# Fitting a minibinder to the basic face of KptA

How does a small protein grip a surface crowded with positive charge? Lysine and arginine end in charged groups that attract carboxylates, but their hydrocarbon stems can also pack against nonpolar side chains. A binder must accommodate both.

The target is KptA, a putative RNA 2'-phosphotransferase from Nostoc, and the binder has 66 residues. Nothing here was measured in a lab: the structures are predictions, and every effect is judged from the computed interface.

Target sequence: MSDSRLVKISKYLSKYLRHTPDAIGIKLAPSGWVAVDELLTACAKNKFPISRQKLEAVVESNEKQRFSFDSTGTLIRANQGHSIKVDLQVSAQ

Starting binder: SKYKRKILRLVRKIEKSKDPRKAFRKYWKEYFNILDEMIEAGLSEKQIERIMKDFDELEDDFFPNQ

In silico complex, binder last:
């Protein structure tokens, strides 16, 4: 049985991490990153709890690679364009 | 499917808008309502991704990497 909840998680995360992080009360770092723990806590407070396991499944299975964890697995960001101003990690110069 | 038609309708409304960023915000609620309907109807993840692809790709086009 397909887990349609992963699709829902993916679509909502895309909106929060690209367009409306303030809708769940988070702020993105200048490079678009946010702590995984902060994201999960904020989602739970907004009636959309996501387990770490489901978050990992969304990041791993996404055909368009919409999300990345950092090398430590403690930060996450959207890889596609944002409607809010972020300074992507390679744009420092 | 009726879901694909609903999504394409949103896409067309956004494509014809003079302010696409505002149009996306205007239609996000309907977008998620359609998503919830598909989940309750029992569509698979693969089917849902396929149906919503045109909207998602249009969004990526209007919000490119910064």

At the start, the binder's helix 2 lays W28, Y31, F32, L35 and I39 along the target's surface from S4 to T20, and D36 pairs with target K8. On helix 3, E49 and D56 pair with target K11, E59 hydrogen-bonds to target H19, and D60 meets target R18, K64 and R66. Each round edits the parent, the best binder so far.

## Round 1: R21H and E59I

What happens with histidine at 21 on helix 2 and isoleucine at 59 on helix 3? The design ranks worse. Position 21 hardly touches the target either way. I59 packs against target H19 but cannot hydrogen-bond to it as glutamate did, a plausible cost. Binder D60 also loses its salt bridge to target R66.

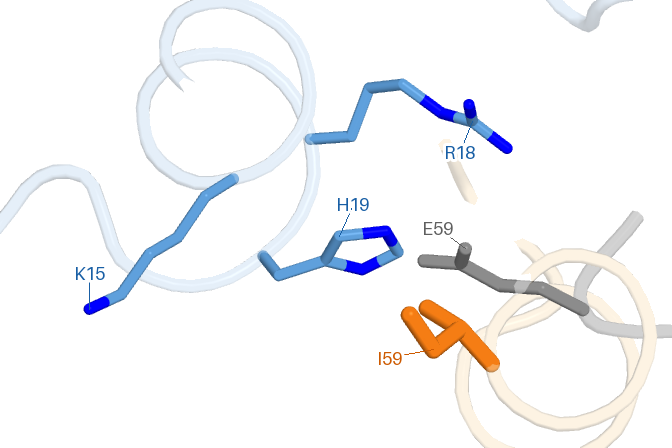
E59I near target K15, R18 and H19, with the old side chain gray, the new one orange and target residues blue. In every panel, a dashed line is a polar contact in that particular model; the text follows the consensus of the predictions, so the two can differ.

## Round 2: L35M and I48M

Does a flexible methionine on each of these helices help? Binding is predicted to be weaker. M48 gains packing against target S4 and V7, while M35 keeps K11 but lets go of K8. The binder's E49 and D60 lose salt bridges to target K11 and R66, which may outweigh the new packing.

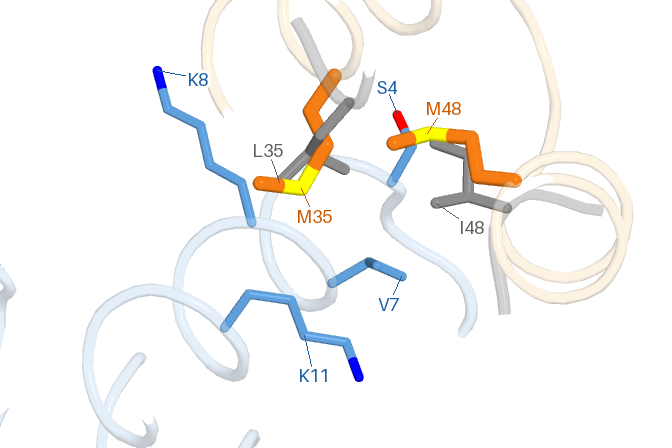
L35M and I48M with target S4, V7, K8 and K11.

## Round 3: R25Y and F32W

How about more aromatic bulk on helix 2? The pair is predicted to be damaging. Y25 reaches target H19 and T20, and W32 picks up K8 and F48 while leaving K15. Binder E49 and M52 both lose hold of target K11, so the larger rings may shift the helices out of position.

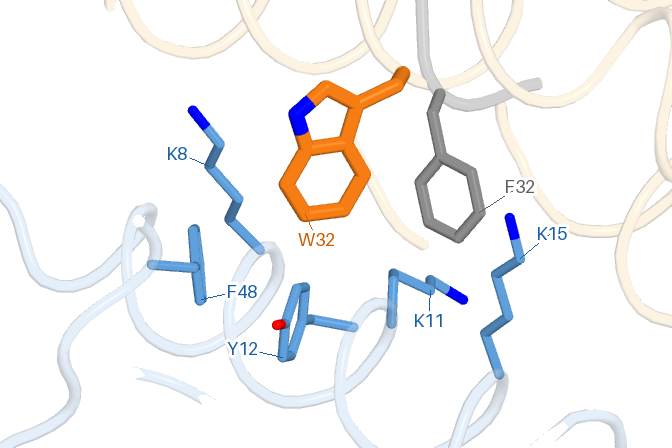
F32W among target K8, K11, Y12, K15 and F48.

## Round 4: W28D and M52W

Suppose tryptophan gives way to an acid on helix 2 and appears on helix 3? The modelled interaction gets weaker. D28 pairs with target K15 and hydrogen-bonds to Y16, but gives up the packing on K15, H19 and T20. W52 lies against target K11 as methionine did. Either lost nonpolar cover or added bulk could be responsible.

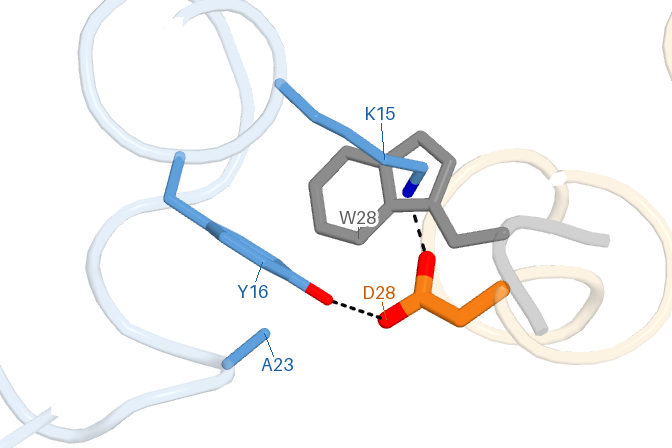
W28D near target K15, Y16 and A23, with the old binder laid onto the new pose.

## Round 5: M52L and E59D

What do two conservative edits on helix 3 do? The design ranks better and becomes the parent. L52 still packs on target K11. D59, one methylene shorter than glutamate, keeps the hydrogen bond to target H19, packs against it and adds a salt bridge to R18. That new pairing is the likelier source of the gain, though the edits come together.

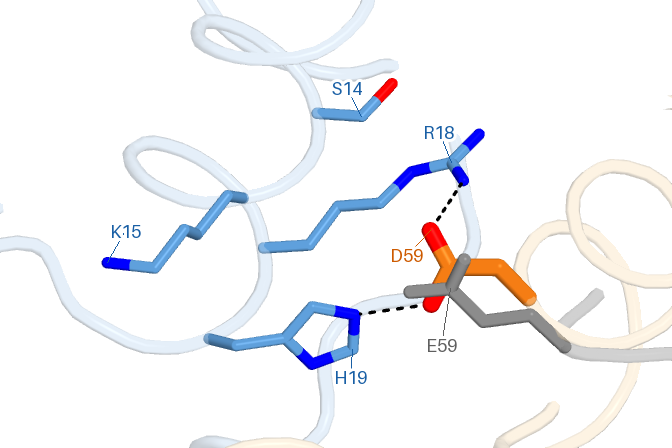
E59D beside target S14, K15, R18 and H19.

## Round 6: F32Y and E45A

What comes of adding a hydroxyl on helix 2 and trimming an acid on helix 3? The design is predicted to bind more tightly, and both edits are carried forward. Y32 preserves the ring's packing on target K11, Y12 and K15 and adds a hydrogen bond to the K11 backbone. A45 touches target D3 instead of V7; removing a negative charge near that aspartate may also help. Binder L35 and D36 now engage target Y12.

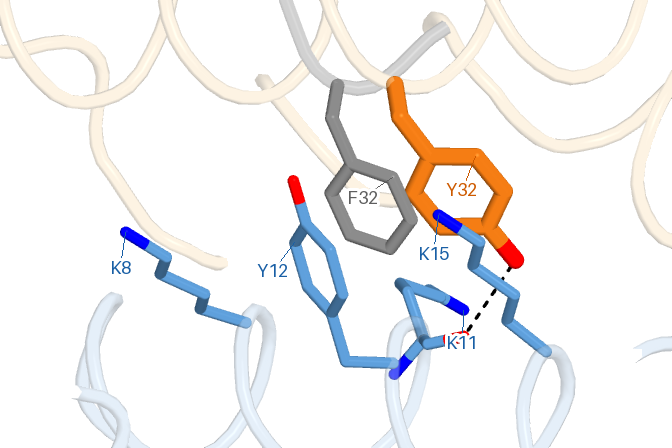
F32Y with target K8, K11, Y12 and K15.

## Round 7: L35F and D36N

Would a ring and a neutral amide suit these neighbours on helix 2? The design ranks far worse. N36 loses aspartate's salt bridge to target K8 and hydrogen bond to Y12. F35 trades Y12 for V7 and K8, while binder E49 and L52 come away from target K11. Crowding and lost charge are both plausible causes.

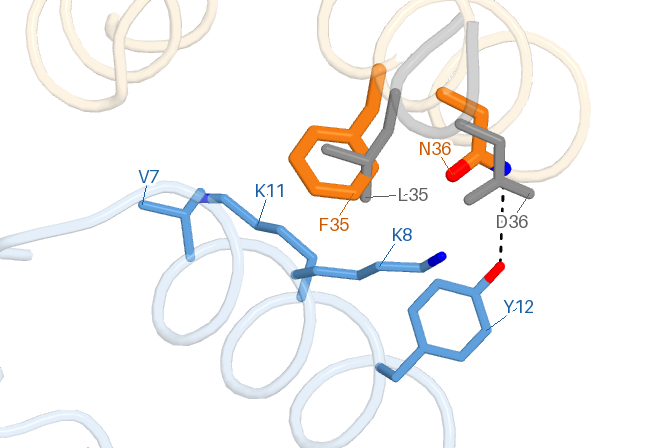
L35F and D36N with target V7, K8, K11 and Y12.

## Round 8: I48P and D56N

How does helix 3 respond to a proline and an amide? The modelled interaction gets much weaker. N56 resembles aspartate in shape but has no charge, and the salt bridge to target K11 disappears. P48 scarcely meets the target, but proline lacks the backbone NH that a helix uses and could do separate harm.

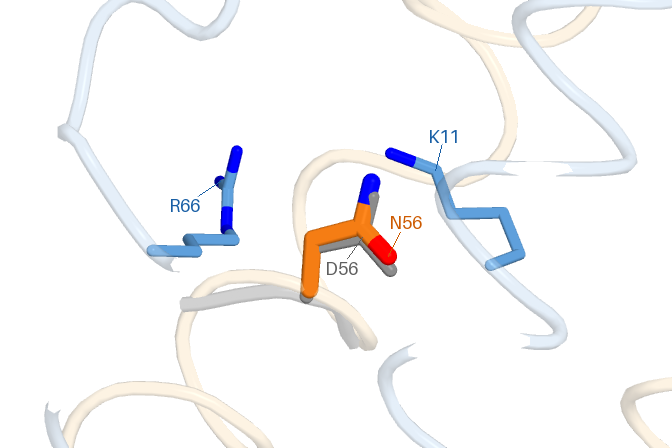
D56N near target K11 and R66.

## Round 9: F24L

Does the size of this hydrophobic residue on helix 2 matter? The leucine version ranks worse. Neither side chain holds a steady contact with the target, so the contacts leave this unexplained. The ring may support the binder's own packing.

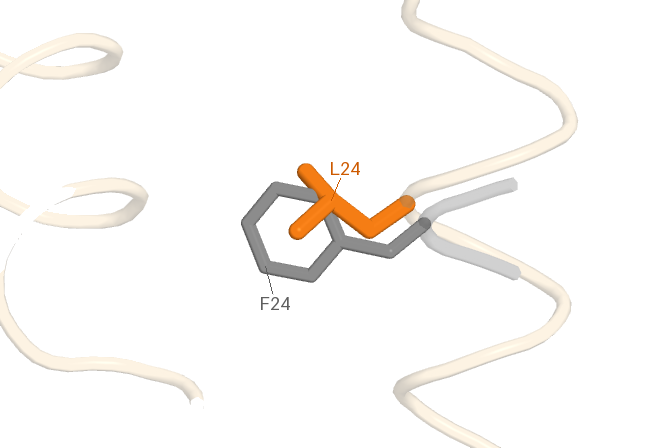
F24L, with no target residue close enough to be drawn.

## Round 10: E49T

Can threonine stand in for this glutamate on helix 3? The edit is predicted to be severely damaging. E49 lies along target V7 and ends in a salt bridge with K11. Short, neutral T49 only grazes V7 and forms no such bridge, suggesting that charge, reach or both matter here.

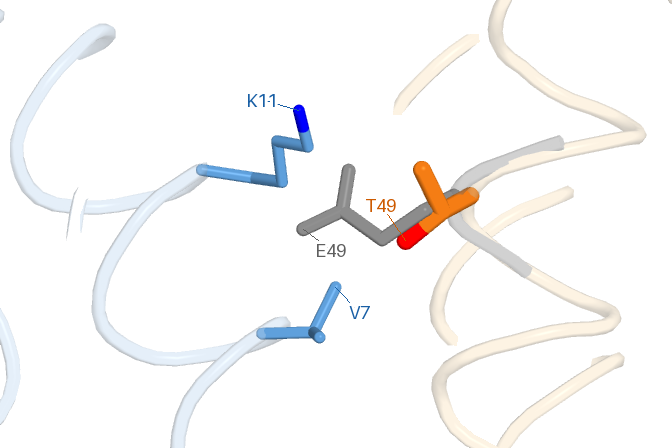
E49T with target V7 and K11.

## Round 11: Y32F and D59E

What if positions 32 and 59 return to their starting residues? Predicted binding is weaker. F32 loses the hydrogen bond to the target's K11 backbone and the packing on K15. E59 still hydrogen-bonds to target H19 but no longer pairs with R18. Either loss could contribute.

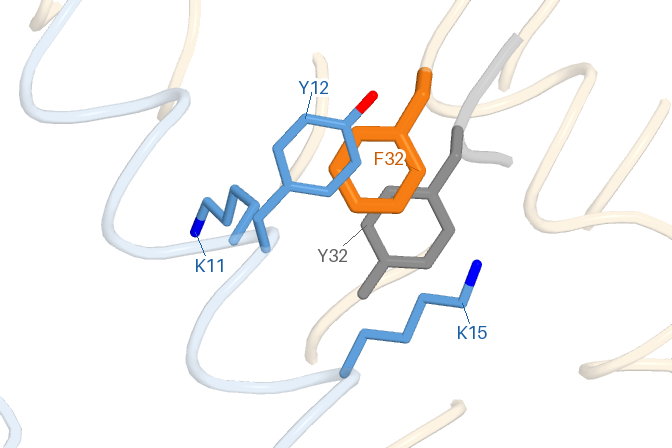
Y32F beside target K11, Y12 and K15.

## Round 12: W28I and Y31Q

What follows from replacing two aromatics on helix 2? The design ranks far worse. I28 packs on target H19 as tryptophan did, and position 31 only brushes target K11 before and after. These contacts explain little, although binder E49 loses its bridge to K11, perhaps through altered packing between the helices.

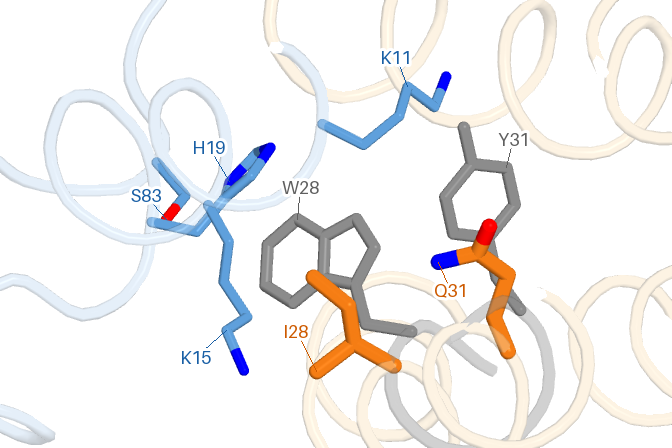
W28I and Y31Q with target K11, K15, H19 and S83.

## Round 13: D60E

Does a longer acid suit the end of helix 3? The modelled interaction gets weaker. D60 pairs with both target R18 and R66, whereas E60 keeps only R66. The shorter side chain seems better placed to share its charge between the arginines.

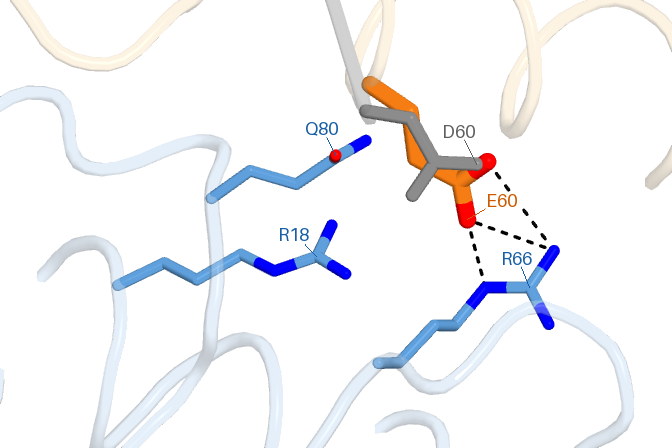
D60E near target R18, R66 and Q80.

## Round 14: Q66N

What about shortening the binder's last residue? The edit is predicted to be tolerated, ranking about level with the parent, which stays. Neither amide makes a lasting target contact, as fits a loose chain end.

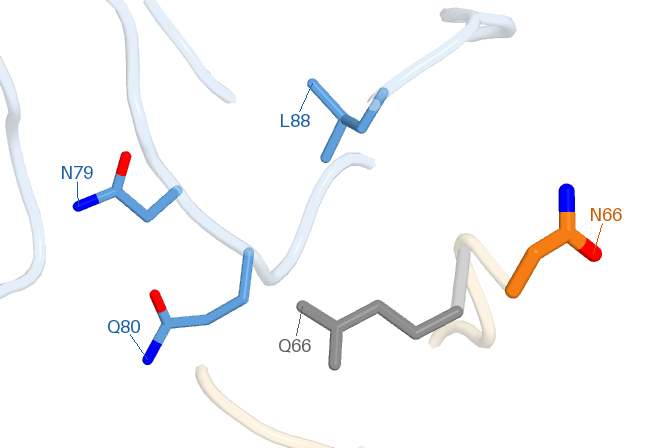
Q66N near target N79, Q80 and L88.

## Round 15: D56E and D59E

Can two aspartates on helix 3 be lengthened together? The design is predicted to bind far more weakly. E56 keeps the salt bridge to target K11 and adds packing there. E59 loses the bridge to target R18 and the packing on H19, which makes it the stronger suspect.

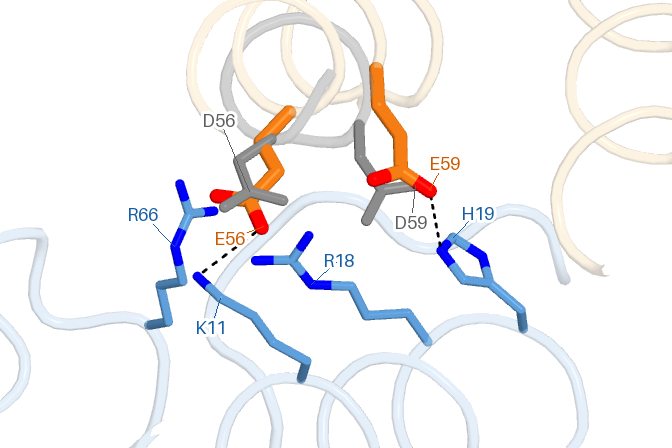
D56E and D59E with target K11, R18, H19 and R66.

## Round 16: E49D

Is a shorter acid as good at position 49? It ranks far worse. D49 still pairs with target K11 but no longer packs on V7. Threonine also lost that packing, so charge alone appears insufficient: glutamate's extra methylene seems to supply both reach and nonpolar contact.

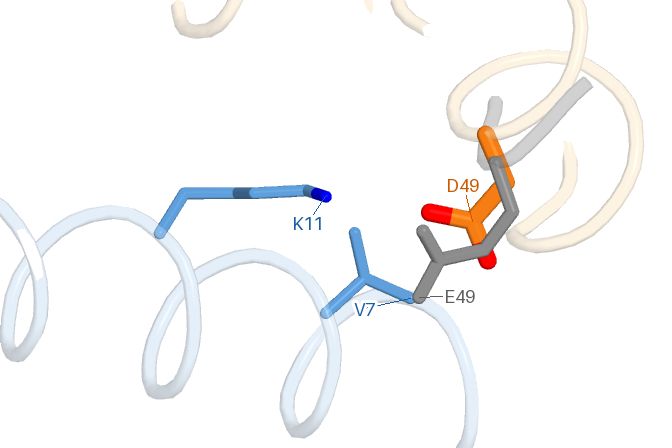
E49D with target V7 and K11.

## Round 17: D59E

What does glutamate at 59 do on its own? The modelled interaction gets much weaker. E59 retains its contacts with target H19 but loses the R18 salt bridge, and a regained backbone hydrogen bond from binder F63 to target G81 does not compensate. This isolates a preference for aspartate, probably for its fit to R18. The contacts do not explain why round 11, which includes this edit, suffers less.

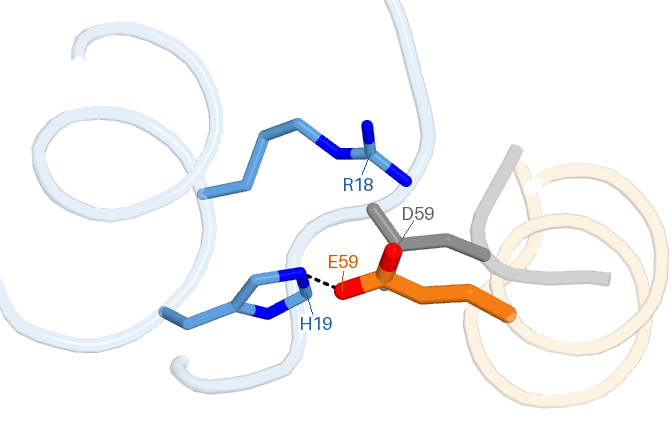
D59E beside target R18 and H19.

## Round 18: W28M

How does methionine fare in place of the tryptophan on helix 2? The edit is predicted to be advantageous and passes into the parent. M28 packs on both target K15 and H19, where the parent's tryptophan reaches only H19. Binder F24 and R25 also engage H19, the latter through a hydrogen bond to its backbone. A slim, unbranched side chain may let the helix settle closer.

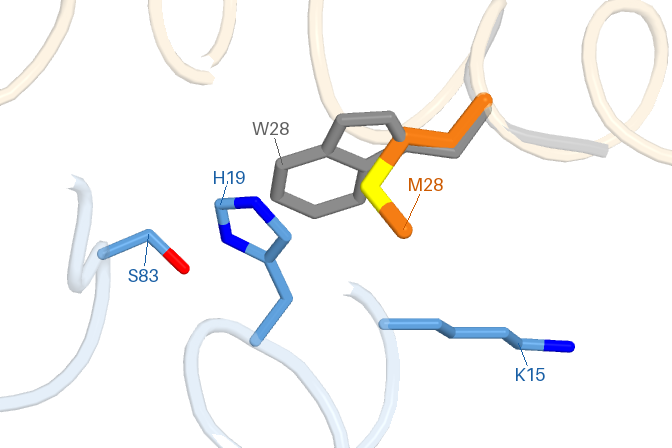
W28M with target K15, H19 and S83.

## Round 19: Y32R and A45Y

What about arginine on helix 2 and tyrosine on helix 3? The design ranks far worse. The prediction cannot place it reliably on the target, so its contacts cannot be read. Arginine would bring positive charge where Y32 meets target K11 and K15, and tyrosine would add bulk beside target D3; either might disrupt the fit.

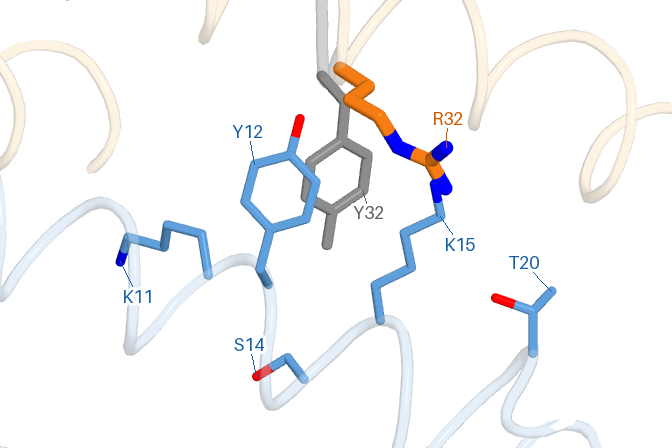
Y32R near target K11, Y12, S14, K15 and T20, with the variant laid onto the earlier design's pose.

## The resulting binder

The best design is the one from round 18, carrying W28M, F32Y, E45A, M52L and E59D. It ranks far better than the start, with a confidently predicted interface.

Final binder: SKYKRKILRLVRKIEKSKDPRKAFRKYMKEYYNILDEMIEAGLSAKQIERILKDFDELDDDFFPNQ

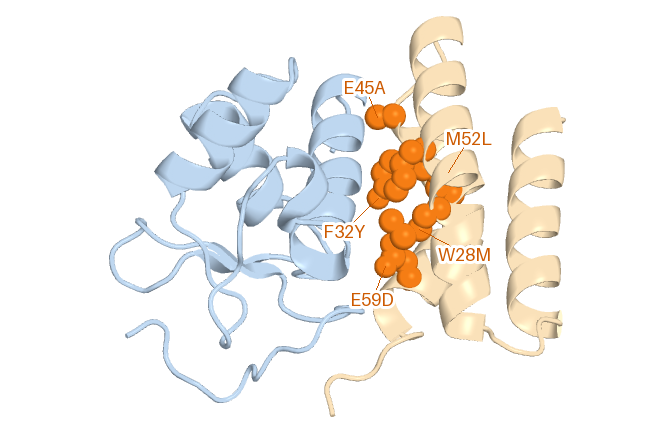
The final complex, with the target pale blue, the binder pale orange and side chains that differ from the start as orange spheres.

## What this target wants

The predictions favor surrounding target K11 with both kinds of chemistry. Binder Y32, L35 and L52 pack against it, Y32 hydrogen-bonds to its backbone, and E49 and D56 meet its charge. Nearby, binder D36 hydrogen-bonds to target Y12.

They also favor acids of particular lengths. Position 49 does best with glutamate, which also covers target V7. Positions 59 and 60 do best with aspartate, both pairing with target R18 while D59 holds H19 and D60 holds R66.

Around target K15 and H19, they favor flexible, nonpolar methionine at binder position 28, with F24 and F63 also against H19. Alanine at 45 and leucine at 52 belong to improved designs, though neither is tested alone.

The predictions argue against changing the length of the acids at 49, 59 and 60, or shrinking F24. With less certainty, since these edits come in pairs, they discourage neutralizing D36 or D56, adding bulk or positive charge around target K11, and placing proline in helix 3.